Student: The target is the putative nucleic acid-binding protein from Thermococcus that contains a PIN domain.

Target sequence: MRVILDTSVLAKALLLPRKGLPEDIYQRELETHRKAKLVVKLCDNHKVSLPRAGLVEIASVLRRNGHRDVIPQVVESLSISYSVIGEDEIFEEALDVASLTGASGFDTYFIALAKLMGGLLITDDVKMARHAESIGVTPLLLRETTEEHLRDVLSPP

Starting binder: MSKEEAKSRALNIIKERYGEGLLGKLLYFFLEFAINEEHLEKLAELETEEDVIKYFFESLKEYKK

Predicted complex (target, then binder):
């Protein structure tokens, strides 16, 4: 199947939740970390796409978490393993998404790409999921799903 | 066990748990670039696969500066 992967999912797969969170919030985020790792693993069997801006987002997250040294390898591996789509190909649809939803600039590119490709948008961002739903793009919101459902949806053919 | 043996063990555990696909490759880069000598000393003391995985991810969030 075709998947559009939000970079927040990639970041959560690579990093534990931040320190200092209240225990109940930390445990919820830890579960999301586990689900994120499962998604990235299962996506090896699917066609995954993301906007080129997603590479910039993951680089920024890695830098803020003290992992500057791995950024070149991470960006290169994502570019090899996933289909990275340039802004020119998405812009007109992203403009329409923005006009209809008011989503942030980065969010519009993920939603628009999912719409253009007819793909499943996987995210843990509630706002991105709500905007996608409002215009007929099917989201999979990581915090509201189960590992069992992820294995079913993303199973190898 | 030696630091080199500890690193090799951690790598094998990552490959067995997460595969040789994208996730496994990305976590390998973290083992190479983010895990320091102090981390390797601790990894060498751990007895179970689950403890190695837990400490590995904890060390990534403890990396400062």

Tutor: All structures and binding effects here are computed predictions rather than measurements.

Student: The first candidate mutates the binder with L23I and L26N. L23 rests against target K37 and V40, and L26 against target L14 and V74. What happens?

Tutor: It is a far poorer predicted binder, with no reliable placement on the target. Burying polar asparagine against two hydrophobic side chains is probably costly, though L23I may contribute.

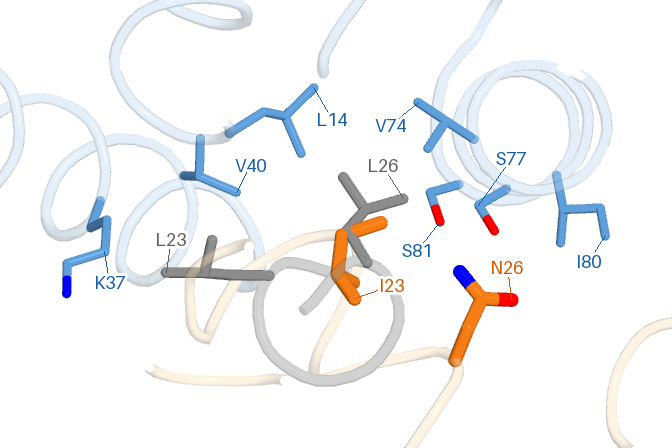
L23I and L26N are shown near target L14, K37, V40 and V74, with old side chains gray, new ones orange and target residues blue. The close-ups each come from a single predicted structure, whose polar contacts are dashed; the text counts only contacts that most of the models share.

Student: What about L26F with E58G? L26 lies on target L14 and V74, while E58 grazes target L16.

Tutor: The pair is expected to hurt, and the binding geometry is uncertain. Phenylalanine may be too bulky here, or glycine may loosen the binder's fourth helix.

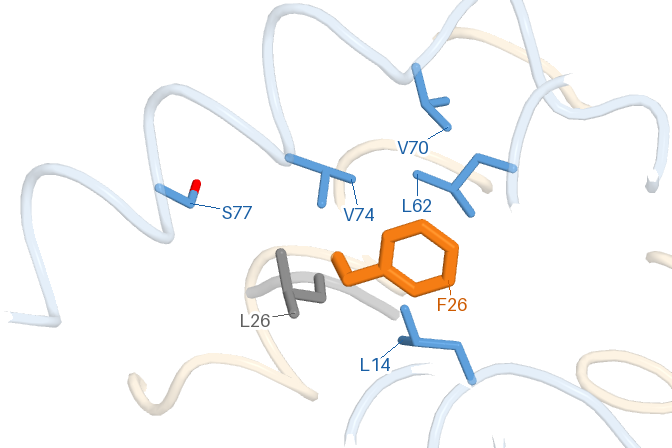
L26F is shown beside target L14, V70 and V74.

Student: Next are K61M and E62R, in the binder's tail. K61 contacts target L16, and E62 hardly reaches target K19.

Tutor: The modelled interaction gets stronger, making this the baseline. M61 meets target L14 and L15 and forms a backbone-to-backbone hydrogen bond with L16. R62 lies along target L16, R18 and K19, hydrogen-bonding to Y26 and the P17 backbone despite K19's like charge. Binder Y63 also gains target A11, K12 and L15. Together, the mutations seem to seat the tail against the target loop.

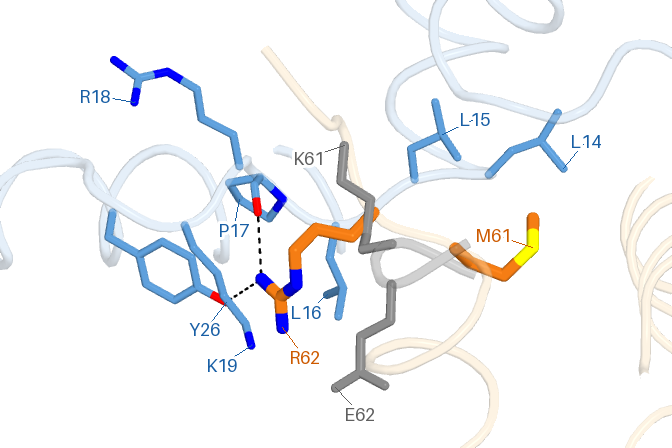
K61M and E62R appear along target L14 to K19, with the old binder laid onto the new pose.

Student: And Y18H with K64R? Y18 hydrogen-bonds to target K37, and K64 holds target N65 through packing and a backbone hydrogen bond.

Tutor: That candidate is inferior by the score. Binder R64 keeps the same contacts, but H18 only brushes target K41. The lost bond to target K37 is the likelier cause.

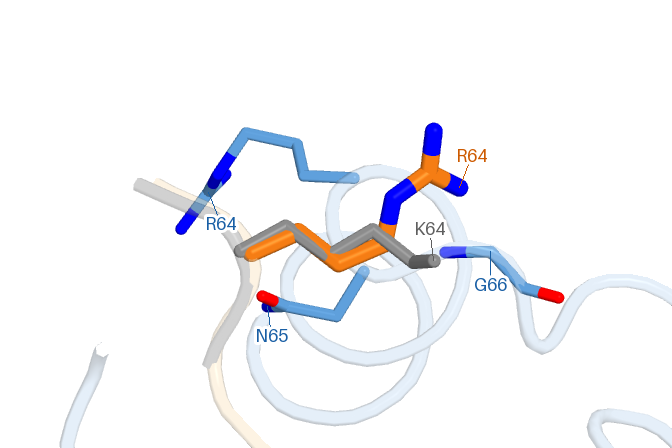
Binder K64R is shown near target R64, N65 and G66.

Student: How about M61K and Y63F? Both old residues bond to the target L16 backbone. M61 also touches target L14 and L15, and Y63 covers target A11, K12, L15, P17 and R18.

Tutor: The modelled interaction gets much weaker. K61 finds target L16, K19 and Y26, while F63 merely skims target N65. Both backbone bonds disappear and binder R62 loses contacts too, suggesting that the whole tail shifts.

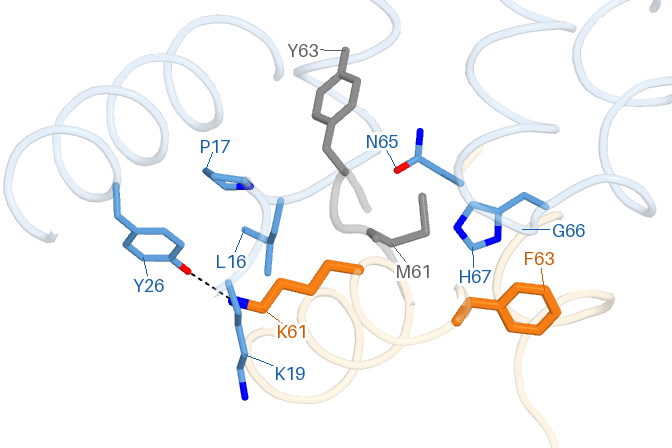
M61K and Y63F appear near target L16, K19, Y26 and N65, with the old binder laid onto the new pose.

Student: Take R17M, Y18F, F57M and M61I. On the target, their original partners are K41 (faintly) for the arginine, K37 for the tyrosine, L16 and H33 for the phenylalanine, and L14 to L16 for the methionine.

Tutor: These are expected to hurt greatly. F18 lacks the hydroxyl for bonding to target K37, M57 makes only glancing contacts, and I61 keeps its backbone bond but loses target L14. The losses may add up, but none is isolated.

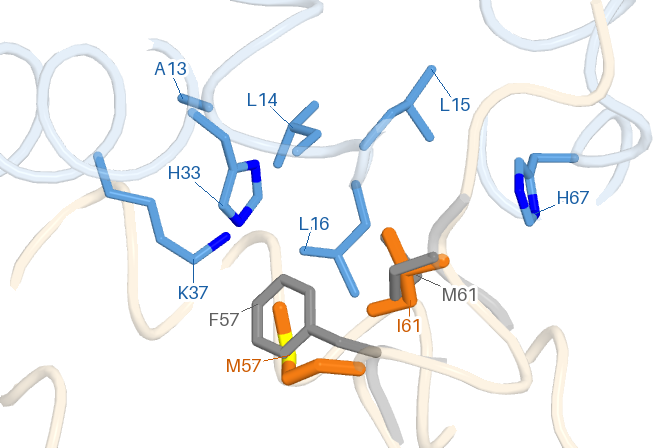
M61I and F57M are shown near target L14, L15, L16 and H33.

Student: What if F57M comes with F29I? F29 leans on target Q73, and F57 on target L16 and H33.

Tutor: This is a better predicted binder and becomes the baseline. I29 reaches target V70 and V74 as well as Q73, while M57 retains only target L16. Branched isoleucine plausibly fits those valines better than a flat ring does.

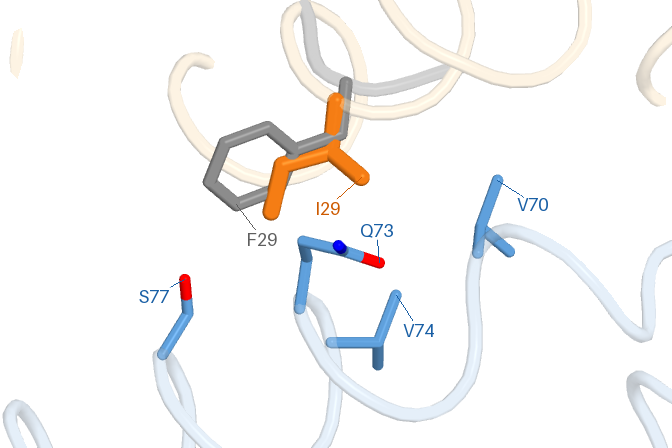
F29I is shown beside target V70, Q73 and V74.

Student: Now F30K and R62I. F30 sits against target L62, H67 and V70, and R62 spans target L16 to K19 and Y26.

Tutor: The result is inferior by the score. K30 gains a salt bridge to target D69 and a hydrogen bond to H67, but loses target L62. I62 gives up the bonds to target P17 and Y26. The new polar contacts apparently cannot repay what is lost.

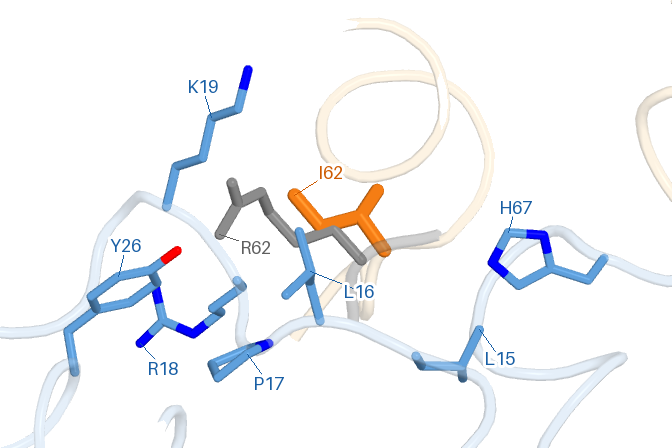
R62I is shown near target L16, K19, Y26 and H67.

Student: What of K25R, L31A, L60I and Y63K? K25 and L31 have no lasting target contact, L60 has a backbone hydrogen bond with target H67, and Y63 covers target A11, K12 and L15 to R18.

Tutor: The set is expected to help, and all four carry forward. R25 adds a hydrogen bond to target S81, A31 stays clear, and I60 keeps its bond. K63 loses target A11 and K12 but preserves the backbone pairing. The added bond may explain the gain, though the credit cannot be divided.

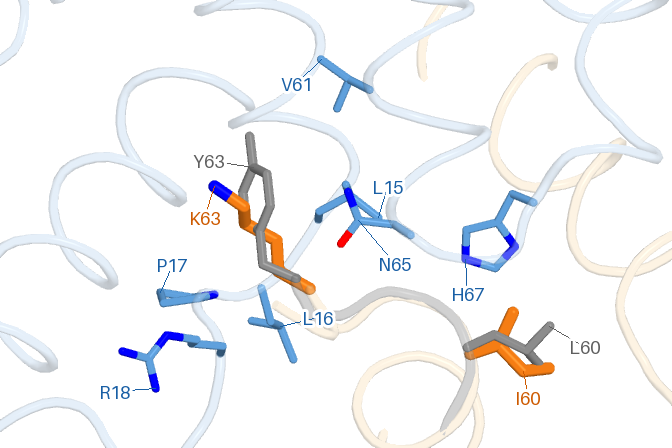
Y63K and L60I are shown near target L15, L16, R18 and H67.

Student: Consider L23I, L26T, F30L and E58I. L23 touches target K37, L26 target L14 and V74, and F30 target L14, L62, H67 and V70. E58 skims target L16 and K19.

Tutor: The modelled interaction weakens. I23 moves to target A13, L14 and V40, T26 keeps the same partners, and I58 stays peripheral. L30 no longer reaches target L14 or L62, so the smaller side chains probably underfill this hydrophobic patch.

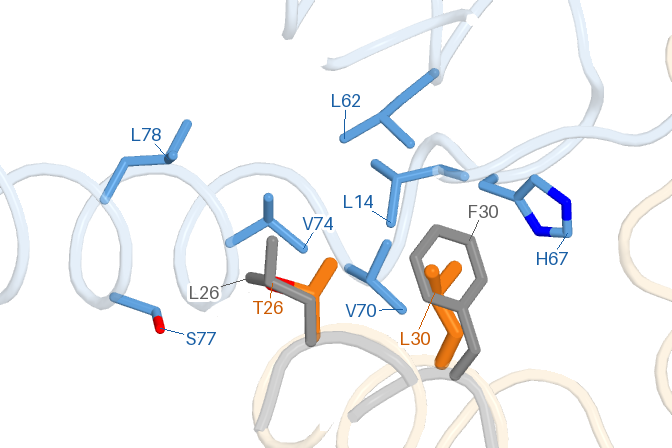
F30L and L26T are shown against target L14, L62, V70 and V74.

Student: And R25E, M61R and R62I? R25 bonds to target S81, M61 engages target L14 and L16, and R62 lies along the target loop and bonds to its Y26.

Tutor: That makes a much poorer predicted binder, without a dependable pose. Putting a charge beside target L14 while removing both original arginines could unseat it.

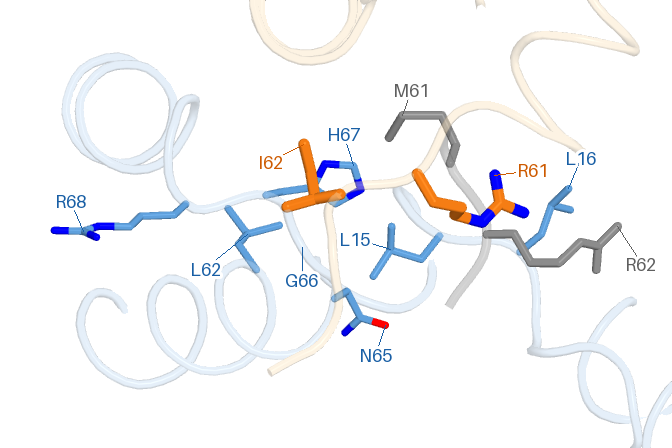
R62I and M61R appear near target L15, L16 and H67, with the variant laid onto the baseline pose.

Student: Next come L26D and K63E. L26 contacts target L14 and V74, and K63 runs along target L15 to R18.

Tutor: It is far inferior by the score, and its contacts cannot be assigned. Aspartate is the main suspect, since burying a carboxylate strips away its water without offering a partner.

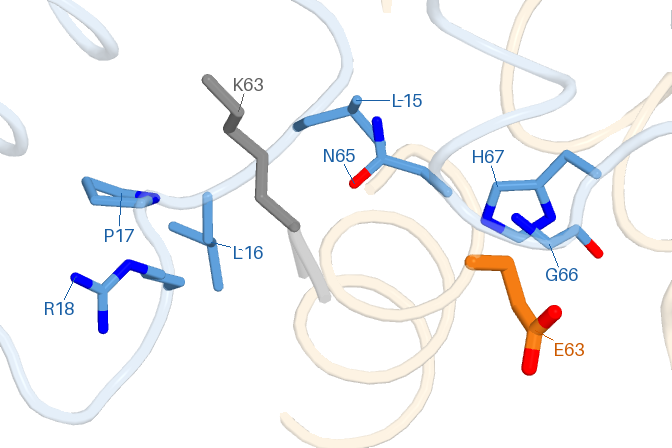
K63E appears near target L15 to R18, with the variant laid onto the baseline pose.

Student: How do L23I, R62E and K63D fare? L23 touches target K37, while R62 and K63 together cover target L15 to K19 and Y26.

Tutor: They are expected to hurt. I23 shifts to target A13 and V40, E62 loses the bonds to target P17 and Y26 while gaining one to the K19 backbone, and D63 keeps only target L15 and L16. Acids look attractive beside this basic loop, but fit seems to matter more.

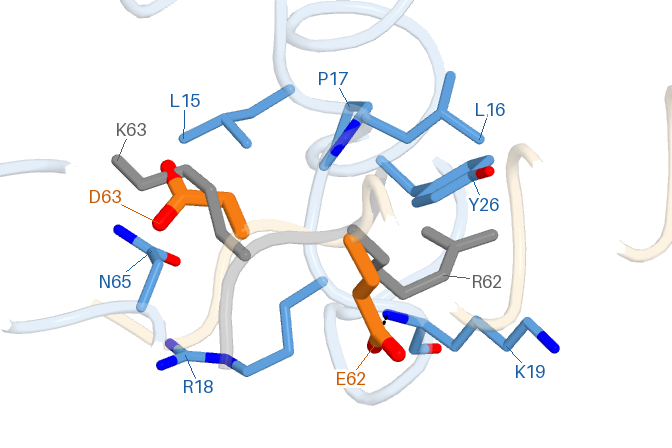
R62E and K63D are shown near target L16, R18, K19 and Y26.

Student: What about L26I, E58K and R62I? L26 rests on target L14 and V74, E58 grazes the target loop, and R62 bonds to target P17 and Y26.

Tutor: Predicted binding is essentially unchanged, so the baseline stays. I26 keeps both partners, K58 remains marginal, and I62 touches target L16 and K19. The arginine's hydrogen bonds appear dispensable here, unless the other mutations compensate.

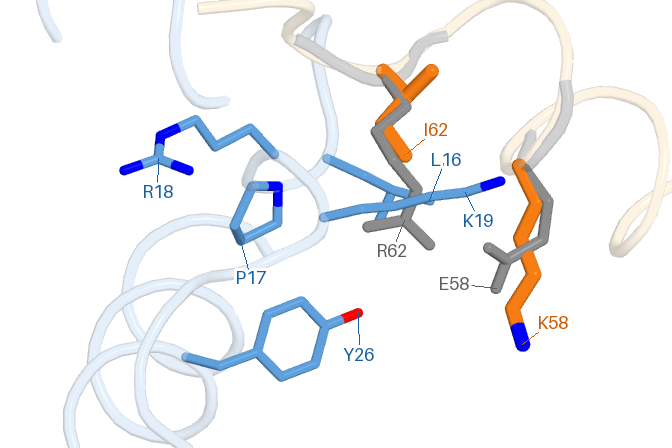
R62I and E58K are shown near target L16, K19 and Y26.

Student: Then Y18L, G21I and K63L? Y18 now only brushes target K37, G21 brushes target D44, and K63 follows target L15 to R18.

Tutor: The modelled interaction becomes far weaker, leaving no trustworthy contacts to explain why. Perhaps the turn before the binder's second helix needs glycine's flexibility.

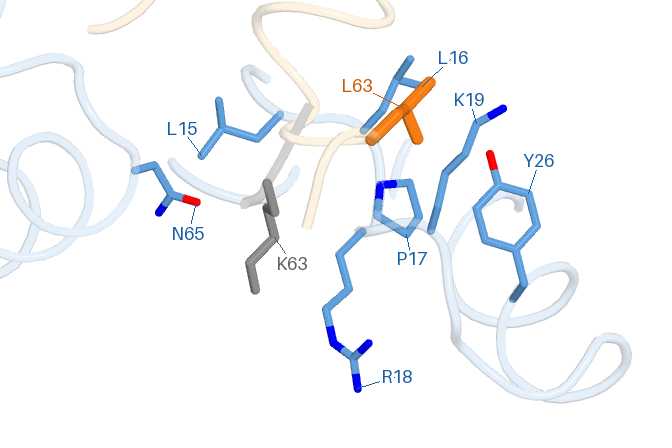
K63L appears near target L15 to R18, with the variant laid onto the baseline pose.

Student: Take L22V, L26A and F30Q. L22 has a backbone bond with target D44 and touches its S77, L78, S81 and Y82. L26 and F30 cover target L14, L62, H67, V70 and V74.

Tutor: This candidate is a far poorer predicted binder, with no clear docking position. Shrinking two leucines and making the ring position polar likely removes much of the helix's hydrophobic grip.

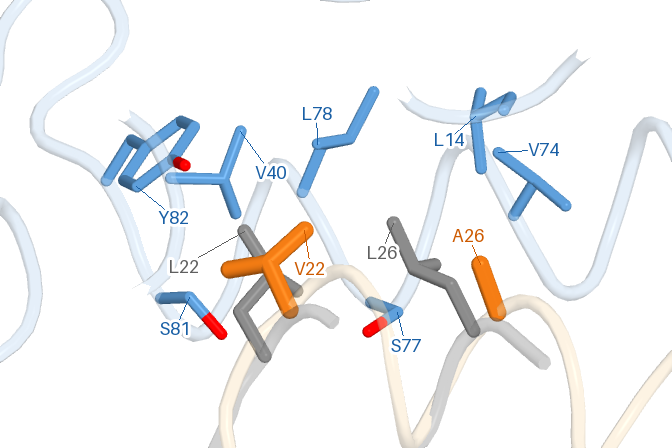
L22V and L26A are shown near target L14, V74, L78 and Y82.

Student: And K63E with K64R? K63 contacts target L15 to R18, and K64 target N65.

Tutor: It is about level by the score, and the baseline holds. E63 loses target P17, but both positions keep their backbone bonds, which may explain the tolerance. This also points toward L26D as the earlier problem.

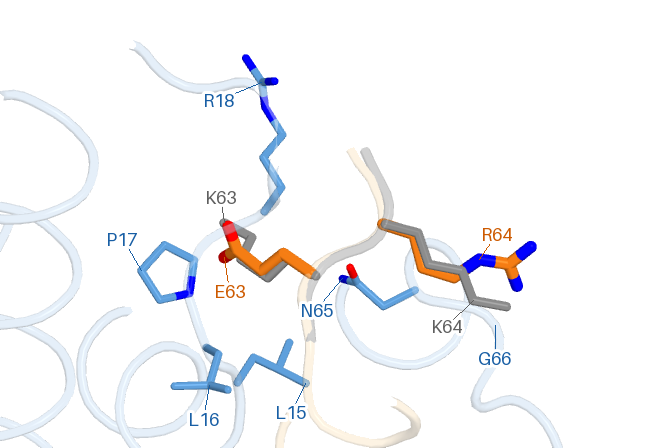
K63E and K64R are shown near target L15, L16, R18 and N65.

Student: What do L11K, A34S and K65Q do? L11 has no persistent target contact, A34 skims target H67 and V70, and K65 skims target R18 and N65.

Tutor: The candidate is superior by the score and becomes the baseline. S34 hydrogen-bonds to target H67, and neighbouring binder F33 gains target D69 and V70. K11 stays off the interface and Q65 at its fringe, so serine is the likeliest contributor, though it is not isolated.

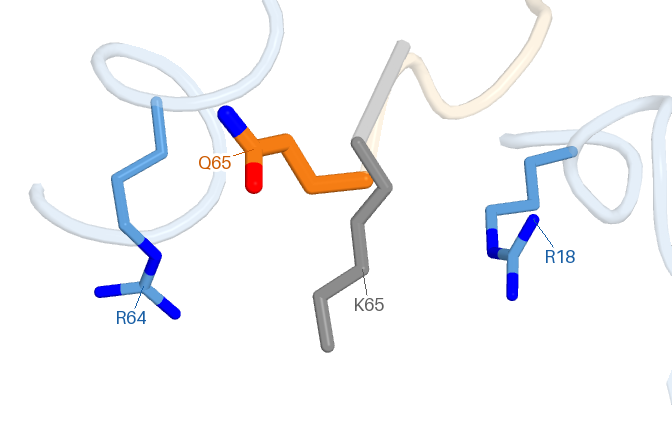
K65Q is shown near target R18 and R64.

Student: How about L22H, S34Y, M57N and K63Y? L22 meets target D44, S77, S81 and Y82, and S34 bonds to target H67. M57 grazes target L14, L16 and H33, and K63 engages target L15, L16 and R18.

Tutor: The modelled interaction gets weaker. Yet H22 adds hydrogen bonds to target S77, S81 and Y82, Y34 bonds to the target backbone from H67 to V70, N57 touches target L16, and Y63 spreads further. The contacts do not explain the decline, though burying polar groups may carry a cost.

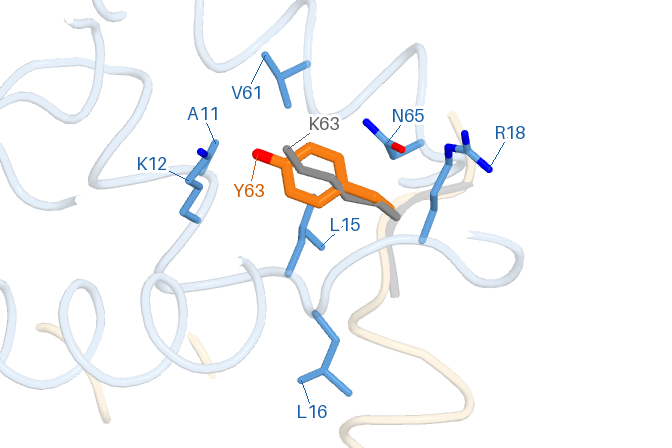
K63Y is shown near target A11, K12, L15 and R18.

Student: Which design is best overall?

Tutor: The one carrying L11K, K25R, F29I, L31A, A34S, F57M, L60I, K61M, E62R, Y63K and K65Q. It is a far better predicted binder than the start, with a confidently modelled interface.

Final binder: MSKEEAKSRAKNIIKERYGEGLLGRLLYIFAEFSINEEHLEKLAELETEEDVIKYFMESIMRKKQ

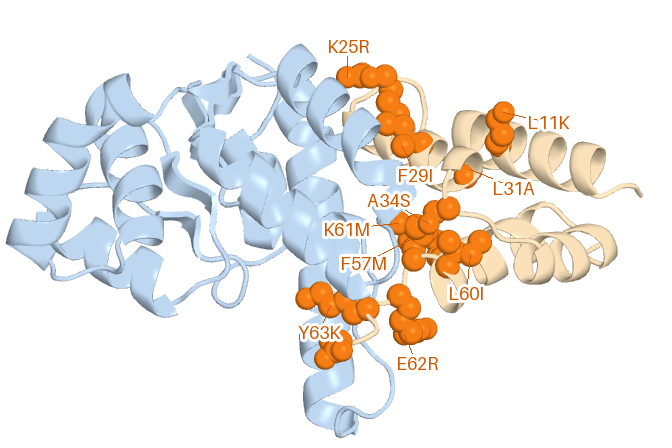
The whole final complex shows the target pale blue and the binder pale orange, with side chains that differ from the start as orange spheres.

Student: So what does this target want from a binder?

Tutor: The predictions favor a hydrophobic helix face: binder L22 near target Y82, leucine or isoleucine at 26 against target L14 and V74, and I29, F30 and F33 around target V70. At its edges, binder R25 and S34 supply hydrogen bonds to target S81 and H67.

They also favor a tail whose backbone pairs with target L16, with methionine at 61 against target L14. Arginine suits binder position 62 without appearing essential, and 63 can accept either charge. Avoid small, polar or aromatic residues at binder 26, and be wary of replacing F30 or M61, remembering that these lessons come from combined mutations. Extra hydrogen bonds alone do not ensure better predicted binding.